User: The target is an ArsR/SmtB family metalloregulator transcription factor from Pseudomonadota.

Target sequence: MDKLDTINTLDALAQESRLDIFRLLVEKGPEGLMMGAIGERLGLPHATLSFHLDKLRQSGLIKYEKQGRAAIYRANYDALVGAIRYLSENCCKESHMSCRIEIKDKNCC

Starting nanobody, numbered sequentially: QVQLQESGGGLVQAGGSLRLSCAASGSISNIFEMGWYRQAPGKQRELVAHSTIGGVTEYADSVKGRFTISRDNAKNTVYLQMNSLKPEDTAVYYCNADILGGDWLLDDYWGQGTQVTVSS

Predicted starting complex, target first:
């Protein structure tokens, strides 16, 4: 993940509703949630939710799939992990020390 | 009730260009996606391109780099700019719109189709 991708990821999360949406999808895991379930759990109107989901999708933080009449959304954990790794890489390099922020690296989600 | 009106189809020589338009009218509250599908004789209808209200786009691999989808949200209109046309692009092109209903489900609507014919 490069600098521009990281900026776009952080910008997408820098809004209350989008942060709530993303965390809800992270908690749900690989099955994801139907758009209606997200809207009902967070109390968001149709147009507002659609707009925020598009912003998160443009950033790569969430994935979309249409199954019949249902829109299903899932968190993209690789994008989240990529942004965290970019922010934390080379920690303490100029002090000639090795500093690690641990991310448990599993194939999940 | 939503109606979709396509325009811009026709006959064009290989290497040429066409621009399709599709205007949506009626009870348009929450357009989730608008886009284009095509169906060639003897084949199943396939996605060509679609765009969300927020500008997320998707293209079939066979048209990437040649076709561009765009939207004018004020007019509820979607456009398909088709460049570098090939005989394989010959098909009936259908406008599609997915409307997000009050039940949070998508209801899809289709235009009548417009013929695009690309001659060698």
């Amino acid at each position: 993940m490069d600098k521009l991708d990281t900026i776009n990821t952080l910008d997408a999360l820098a809004q209350e509703s989008r942060l709530d949406i993303f965390r809800l999808l992270v908690e749900k895991g690989p099955e994801g949630l139907m758009m209606g379930a997200i809207g009902e759990r967070l109390g968001l109107p149709h147009a507002t939710l659609s707009f925020h989901l598009d912003k998160l999708r443009q950033s790569g933080l969430i994935k979309y799939e249409k199954q019949g009449r249902a829109a299903i959304y899932r968190a993209n954990y690789d994008a989240l992990v990529g942004a965290i790794r970019y922010l934390s890489e080379n920690c303490c390099k100029e002090s000639h020390m090795s500093c690690r922020i641990e991310i448990k690296d599993k194939n999940c989600c | 009730q939503v109606q979709l009106q396509e325009s811009g189809g026709g006959l064009v020589q290989a290497g040429g260009s066409l621009r399709l338009s599709c205007a949506a009218s009626g009870s348009i509250s929450n357009i989730f996606e608008m886009g284009w599908y095509r169906q060639a004789p003897g084949k199943q209808r396939e996605l060509v391109a679609h765009s969300t209200i927020g500008g997320v786009t998707e293209y079939a691999d066979s048209v990437k780099g040649r076709f561009t989808i765009s939207r004018d949200n004020a007019k509820n209109t979607v456009y398909l700019q088709m460049n570098s046309l090939k005989p394989e692009d010959t098909a009936v092109y259908y406008c599609n719109a997915d409307i997000l209903g009050g039940d949070w489900l998508l209801d899809d609507y289709w235009g009548q189709g417009t013929q695009v014919t690309v001659s060698s």

Advisor: All structures and outcomes here are computed by a structural model and remain unverified by experiment.

User: Is D98Q+D103N a stronger or weaker binder than the starting baseline?

Advisor: Weaker, by prediction. Both CDR3 aspartates form salt bridges, D98 with the target's K66 and D103 with its R69. Q98 manages a hydrogen bond to K66, while N103 hardly reaches R69. Removing negative charge beside these basic residues is a plausible cost, and the baseline stays.

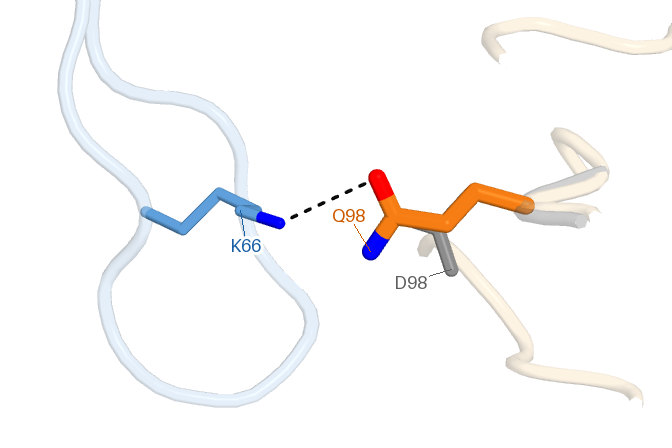
D98Q is shown beside K66, with the old side chain gray, the new one orange and target residues blue. Dashes in these pictures mark polar contacts in a single prediction; the text goes by what most predictions agree on, which may be fewer bonds.

User: Would T52D+G102K mature affinity?

Advisor: No, predicted affinity erodes. In CDR2, T52 packs against and hydrogen-bonds to the target's D54; D52 trades this for a salt bridge with the target's R57. In CDR3, K102 loses glycine's backbone hydrogen bond to the target's H46. The new bridge apparently cannot cover the losses.

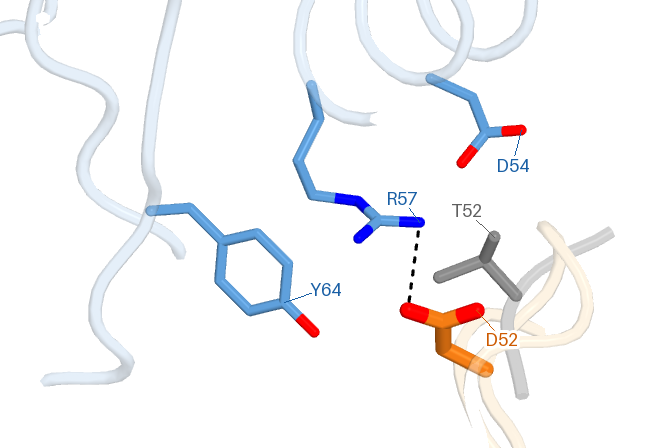
T52D is shown with the target's D54, R57 and Y64.

User: What does V56D+D107T do to binding?

Advisor: Modelled binding strengthens, making this the new baseline. V56 in CDR2 rests on the target's D54, R57 and Q58; aspartate still packs on Q58 and forms a salt bridge with R57, probably a better match for that positive charge. In CDR3, T107 replaces a salt bridge to the target's R69 with a hydrogen bond. The binder's N30 and I53 also gain packing, so neither mutation can take sole credit.

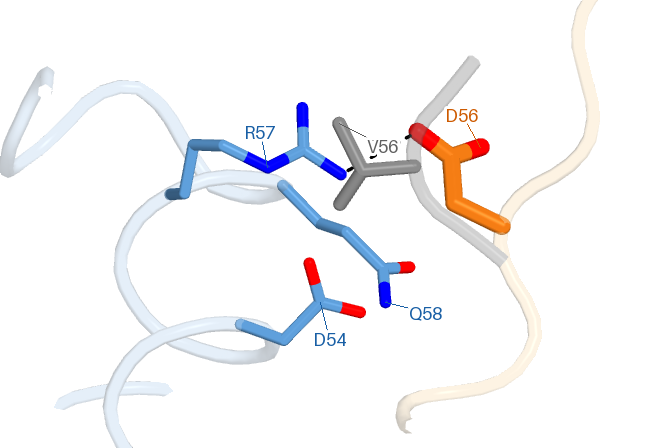
V56D is shown with the target's D54, R57 and Q58.

User: Does D56S+L100F tighten or loosen binding?

Advisor: It looks greatly loosened, with no reliable pose predicted. Serine removes the charge that pairs with the target's R57. Phenylalanine may be too bulky where CDR3's L100 lies against the target's M35 and H46.

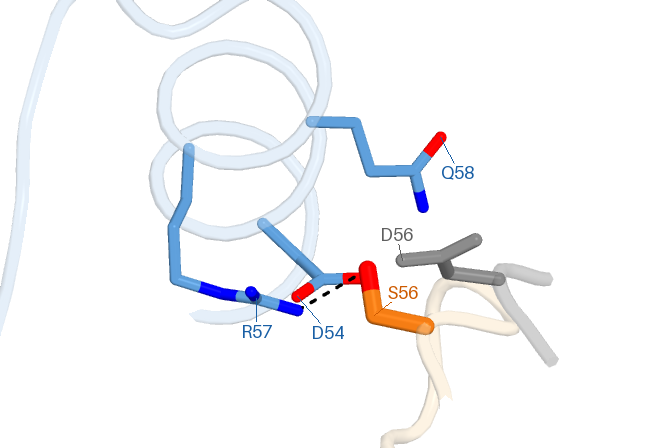
D56S is shown with the target's D54, R57 and Q58.

User: Is I53V+L106Y a gain-of-binding variant?

Advisor: No, it is predicted to lose binding. I53 in CDR2 packs against the target's S50 and D54, whereas the shorter valine only grazes the surface. Y106 in CDR3 preserves leucine's packing on the target's K66 and backbone hydrogen bonds to R69. However, the pose shifts and the binder's F32 leaves the target's M35.

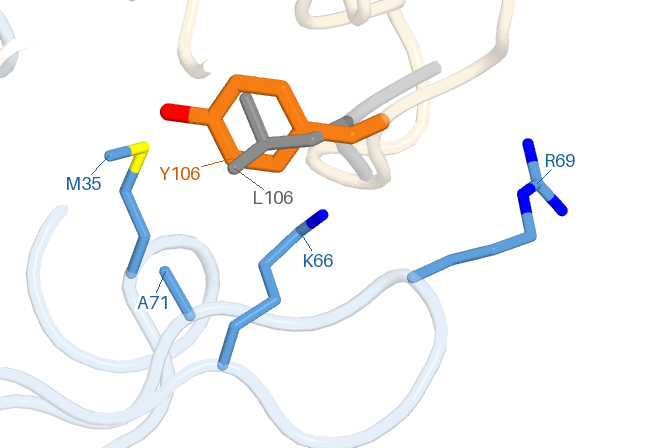
L106Y is shown with the target's M35, K66, R69 and A71.

User: Is N30S+F32L stronger or weaker than the baseline?

Advisor: Much stronger in the predictions, and it becomes the baseline. Both CDR1 side chains shrink. S30 still packs on the target's A47 and hydrogen-bonds to S50, but drops asparagine's bond to the H46 backbone. L32 keeps the target's M35 and gives up Y64. The binder's S29 now meets the target's H46, and its I53 reaches F51. Smaller residues may let the loops settle better, though with losses elsewhere, including the binder's D103 salt bridge, contacts alone don't explain so large a gain.

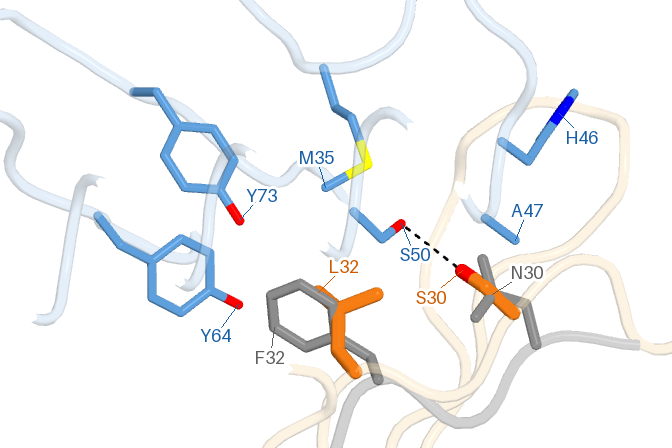
F32L and N30S are shown with the target's M35, H46, A47, S50 and Y64.

User: Would L100I+G101Y count as affinity-maturing?

Advisor: No, computed affinity falls sharply. I100 keeps the target's M35 but loses H46. G101 only brushes H46, and tyrosine there hydrogen-bonds to the target's R69. Meanwhile, the binder's G102 loses its bond to H46, and its L105 and L106 lose contacts with R69, suggesting a disturbed CDR3.

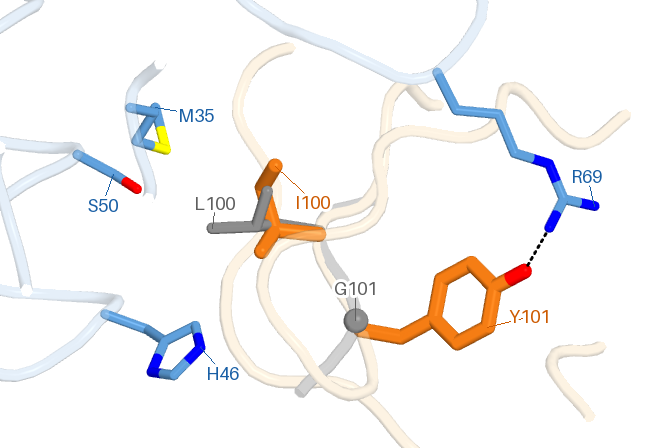
L100I and G101Y are shown with the target's M35, H46, S50 and R69.

User: How does G102N+W104T affect binding?

Advisor: Predicted binding becomes far weaker, and no dependable pose emerges. W104 in CDR3 spreads across the target's M35, G36, G39, H46 and L49. Glycines leave room for a broad ring, a space threonine probably cannot fill. N102 may also upset the backbone bond to H46.

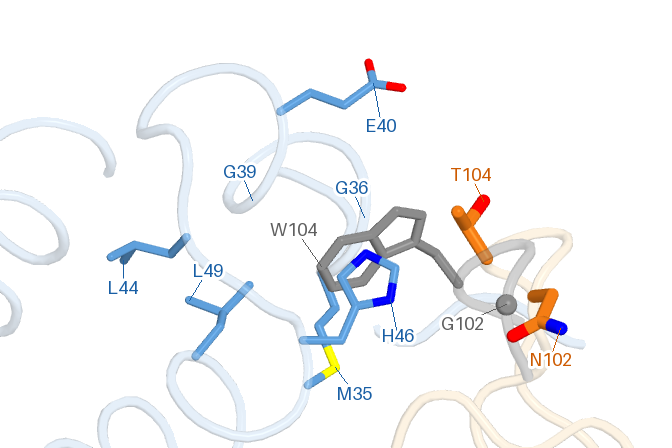
W104T and G102N are shown with the target's M35, G36, G39, H46 and L49.

User: With S30N+I53F, is binding tighter or looser?

Advisor: Much looser, it appears, as the model cannot place the binder convincingly. Earlier designs dock with N30, which casts suspicion on phenylalanine crowding I53's spot against the target's S50, F51 and D54. Those designs also have F32, though, so the blame is uncertain.

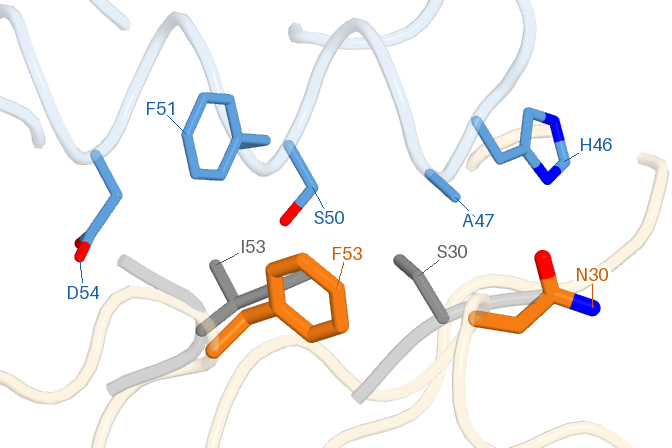
I53F and S30N are shown with the target's A47, S50, F51 and D54.

User: Does D98E+L105I gain binding?

Advisor: No, a large loss is predicted. In CDR3, E98 retains the salt bridge with the target's K66, and I105 packs on R69 as leucine does. Elsewhere, the binder's L32 loses the target's M35 and its L106 loses K66. Altered length and branching may disturb the fit, but the contacts explain little of the drop.

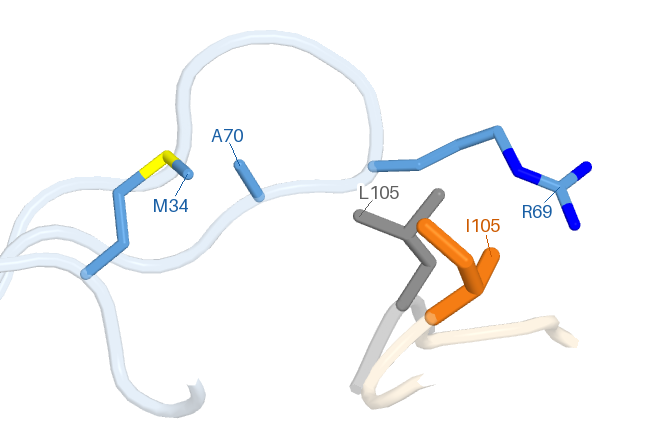
L105I is shown with the target's M34, R69 and A70.

User: Is G102F+T107K the stronger or weaker binder?

Advisor: The weaker, as modelled. F102 maintains the backbone hydrogen bond to the target's H46, so that bond does not require glycine. K107 loses threonine's hydrogen bond to the target's R69, and may be repelled by its positive charge.

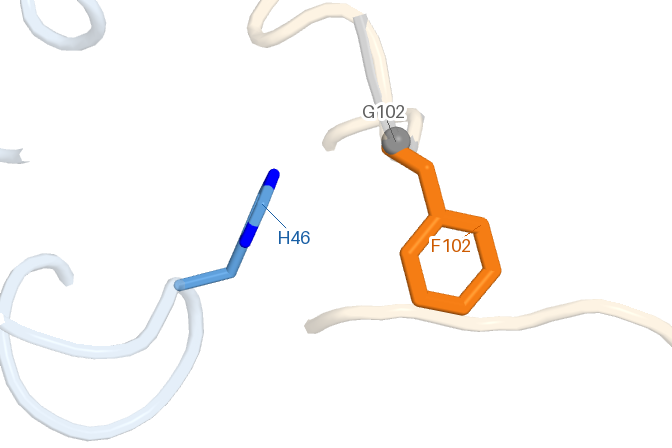
G102F is shown with the target's H46.

User: Does S30V+L106P mature affinity?

Advisor: No, expected affinity drops steeply, leaving no trustworthy pose. Valine lacks the hydroxyl that S30 offers the target's S50. L106 packs on the target's K66 and A71 and bonds to R69 through its backbone; proline has no amide hydrogen and could disrupt that pairing.

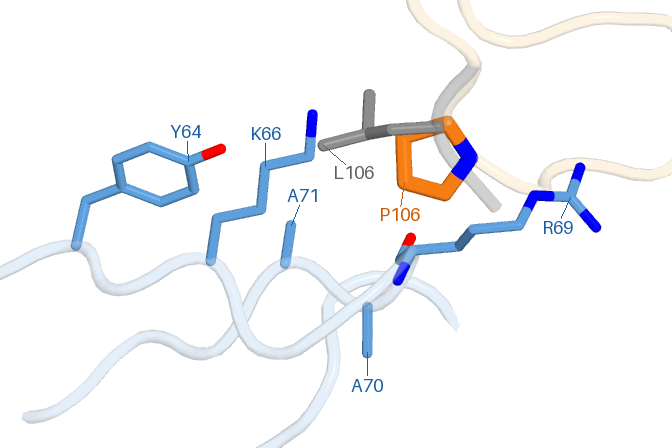
L106P, laid onto the baseline's pose, is shown with the target's K66, R69 and A71.

User: What consequence does S30G+W104Y have?

Advisor: Binding is predicted to weaken greatly, with the placement unresolved. Glycine removes the side chain that meets the target's A47 and S50. Tyrosine remains aromatic, but may cover too little of tryptophan's patch around the target's M35 and G39.

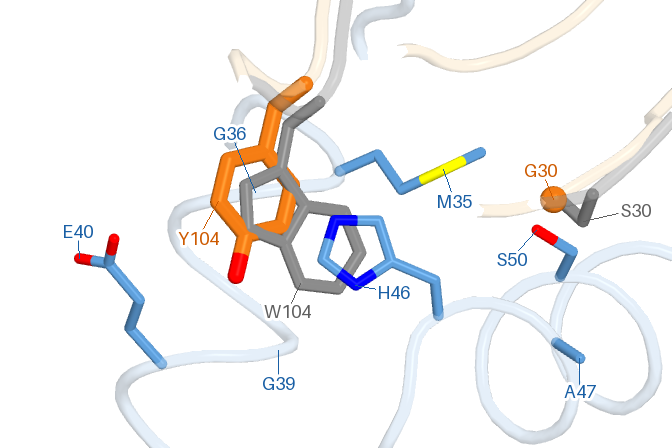
W104Y and S30G are shown with the target's M35, G36, G39, H46, A47 and S50.

User: Is binding tightened or loosened by G55E+L106H?

Advisor: Greatly loosened, by the look of the prediction, which settles on no clear pose. G55 in CDR2 sits at the fringe of the target's D54 and Q58, where glutamate could be repelled by D54. Histidine may suit the packing against the target's K66 and A71 less well than leucine.

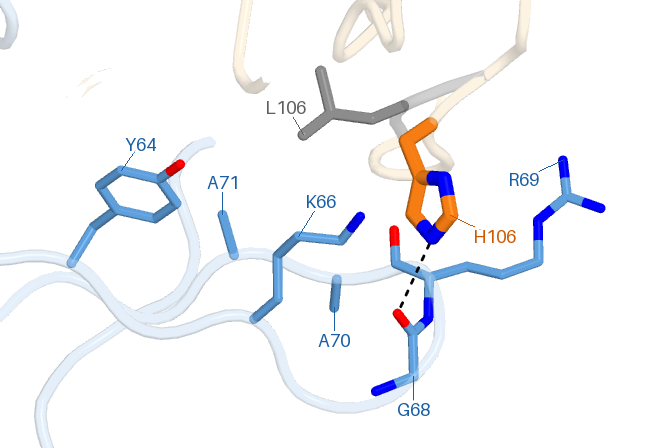
L106H is shown with the target's K66, R69 and A71.

User: Should L100Y+D103F be considered a gain of binding?

Advisor: No, modelled binding falls heavily, without a credible pose. D103 makes little contact with the target's R69 in this baseline, so a lost salt bridge is an unlikely cause. As with phenylalanine, tyrosine at 100 may fit poorly against the target's M35 and H46, though F103 could contribute.

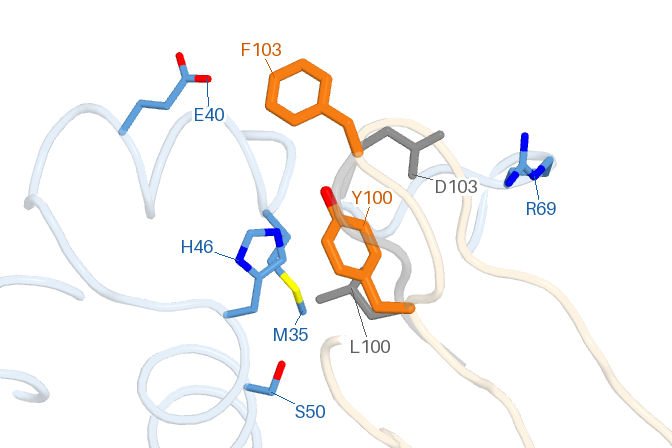
L100Y and D103F, laid onto the baseline's pose, are shown with the target's M35, H46 and R69.

User: Is G102R+W104Y stronger or weaker?

Advisor: Far weaker, by prediction. R102 packs on the target's H46 but loses the backbone hydrogen bond. Y104 touches the target's M35, G36 and H46 while missing G39 and L49, consistent with a smaller ring underfilling the site. The pose shifts, moving the binder's S30 from the target's A47 and S50 to D54.

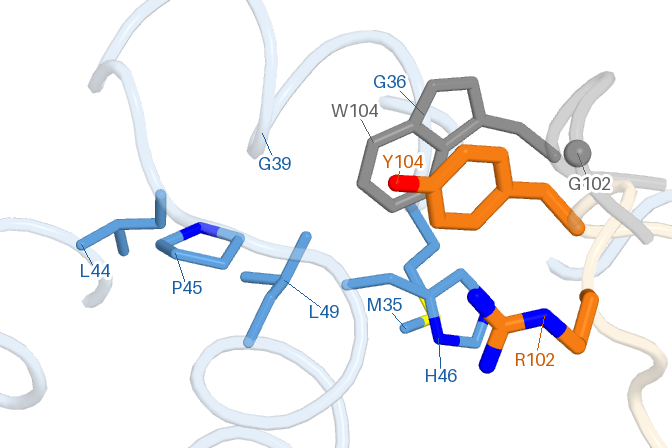
W104Y and G102R are shown with the target's M35, G36, G39, H46 and L49.

User: Would G54R+G101R mature affinity?

Advisor: No, predicted affinity erodes severely, and no convincing complex forms. The binder's G54, in CDR2, hydrogen-bonds through its backbone to the target's D54, K55 and Q58. Arginine could obstruct that close approach and add positive charge near K55 and R57. R101 may also crowd CDR3.

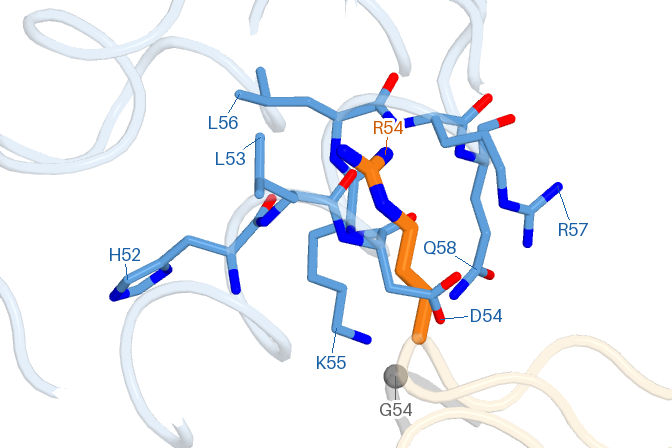
G54R, laid onto the baseline's pose, is shown with the target's D54, K55, R57 and Q58.

User: Which design is best overall?

Advisor: The one carrying N30S+F32L+V56D+D107T, predicted to bind far better than the start, with a confidently modelled interface.

Its sequence: QVQLQESGGGLVQAGGSLRLSCAASGSISSILEMGWYRQAPGKQRELVAHSTIGGDTEYADSVKGRFTISRDNAKNTVYLQMNSLKPEDTAVYYCNADILGGDWLLTDYWGQGTQVTVSS

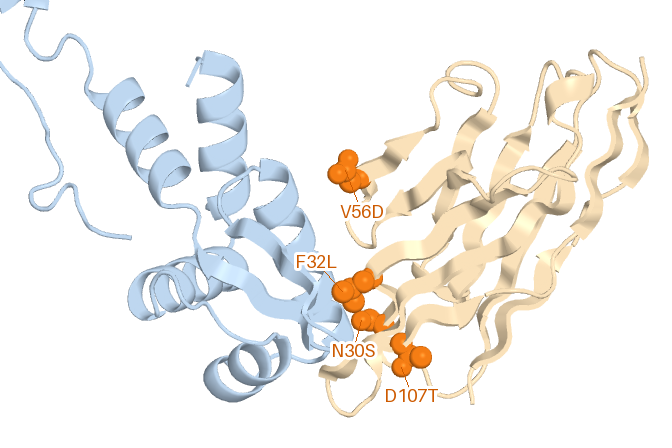
The final complex is shown with the target pale blue, the binder pale orange and side chains that differ from the start as orange spheres.

User: What does this target want from a binder?

Advisor: Paired mutations leave individual contributions uncertain, but the predictions favor a CDR3 with broad W104 on the target's M35, G36, G39, H46 and L49, and L100 against M35 and H46. At the target's basic K66 and R69, they favor acidic D98, leucines at 105 and 106, an intact backbone pairing at 106, and polar T107.

In CDR1, they favor a small hydroxyl, S30, for the target's S50, and compact, hydrophobic L32 for M35. In CDR2, they favor T52 bonding to the target's D54, I53 packing on S50 and F51, and acidic D56 facing R57.

They disfavor shrinking W104, aromatics at 100, proline at 106, added positive charge near the target's basic residues, and replacing the binder's glycines at 54, 55, 101 and 102.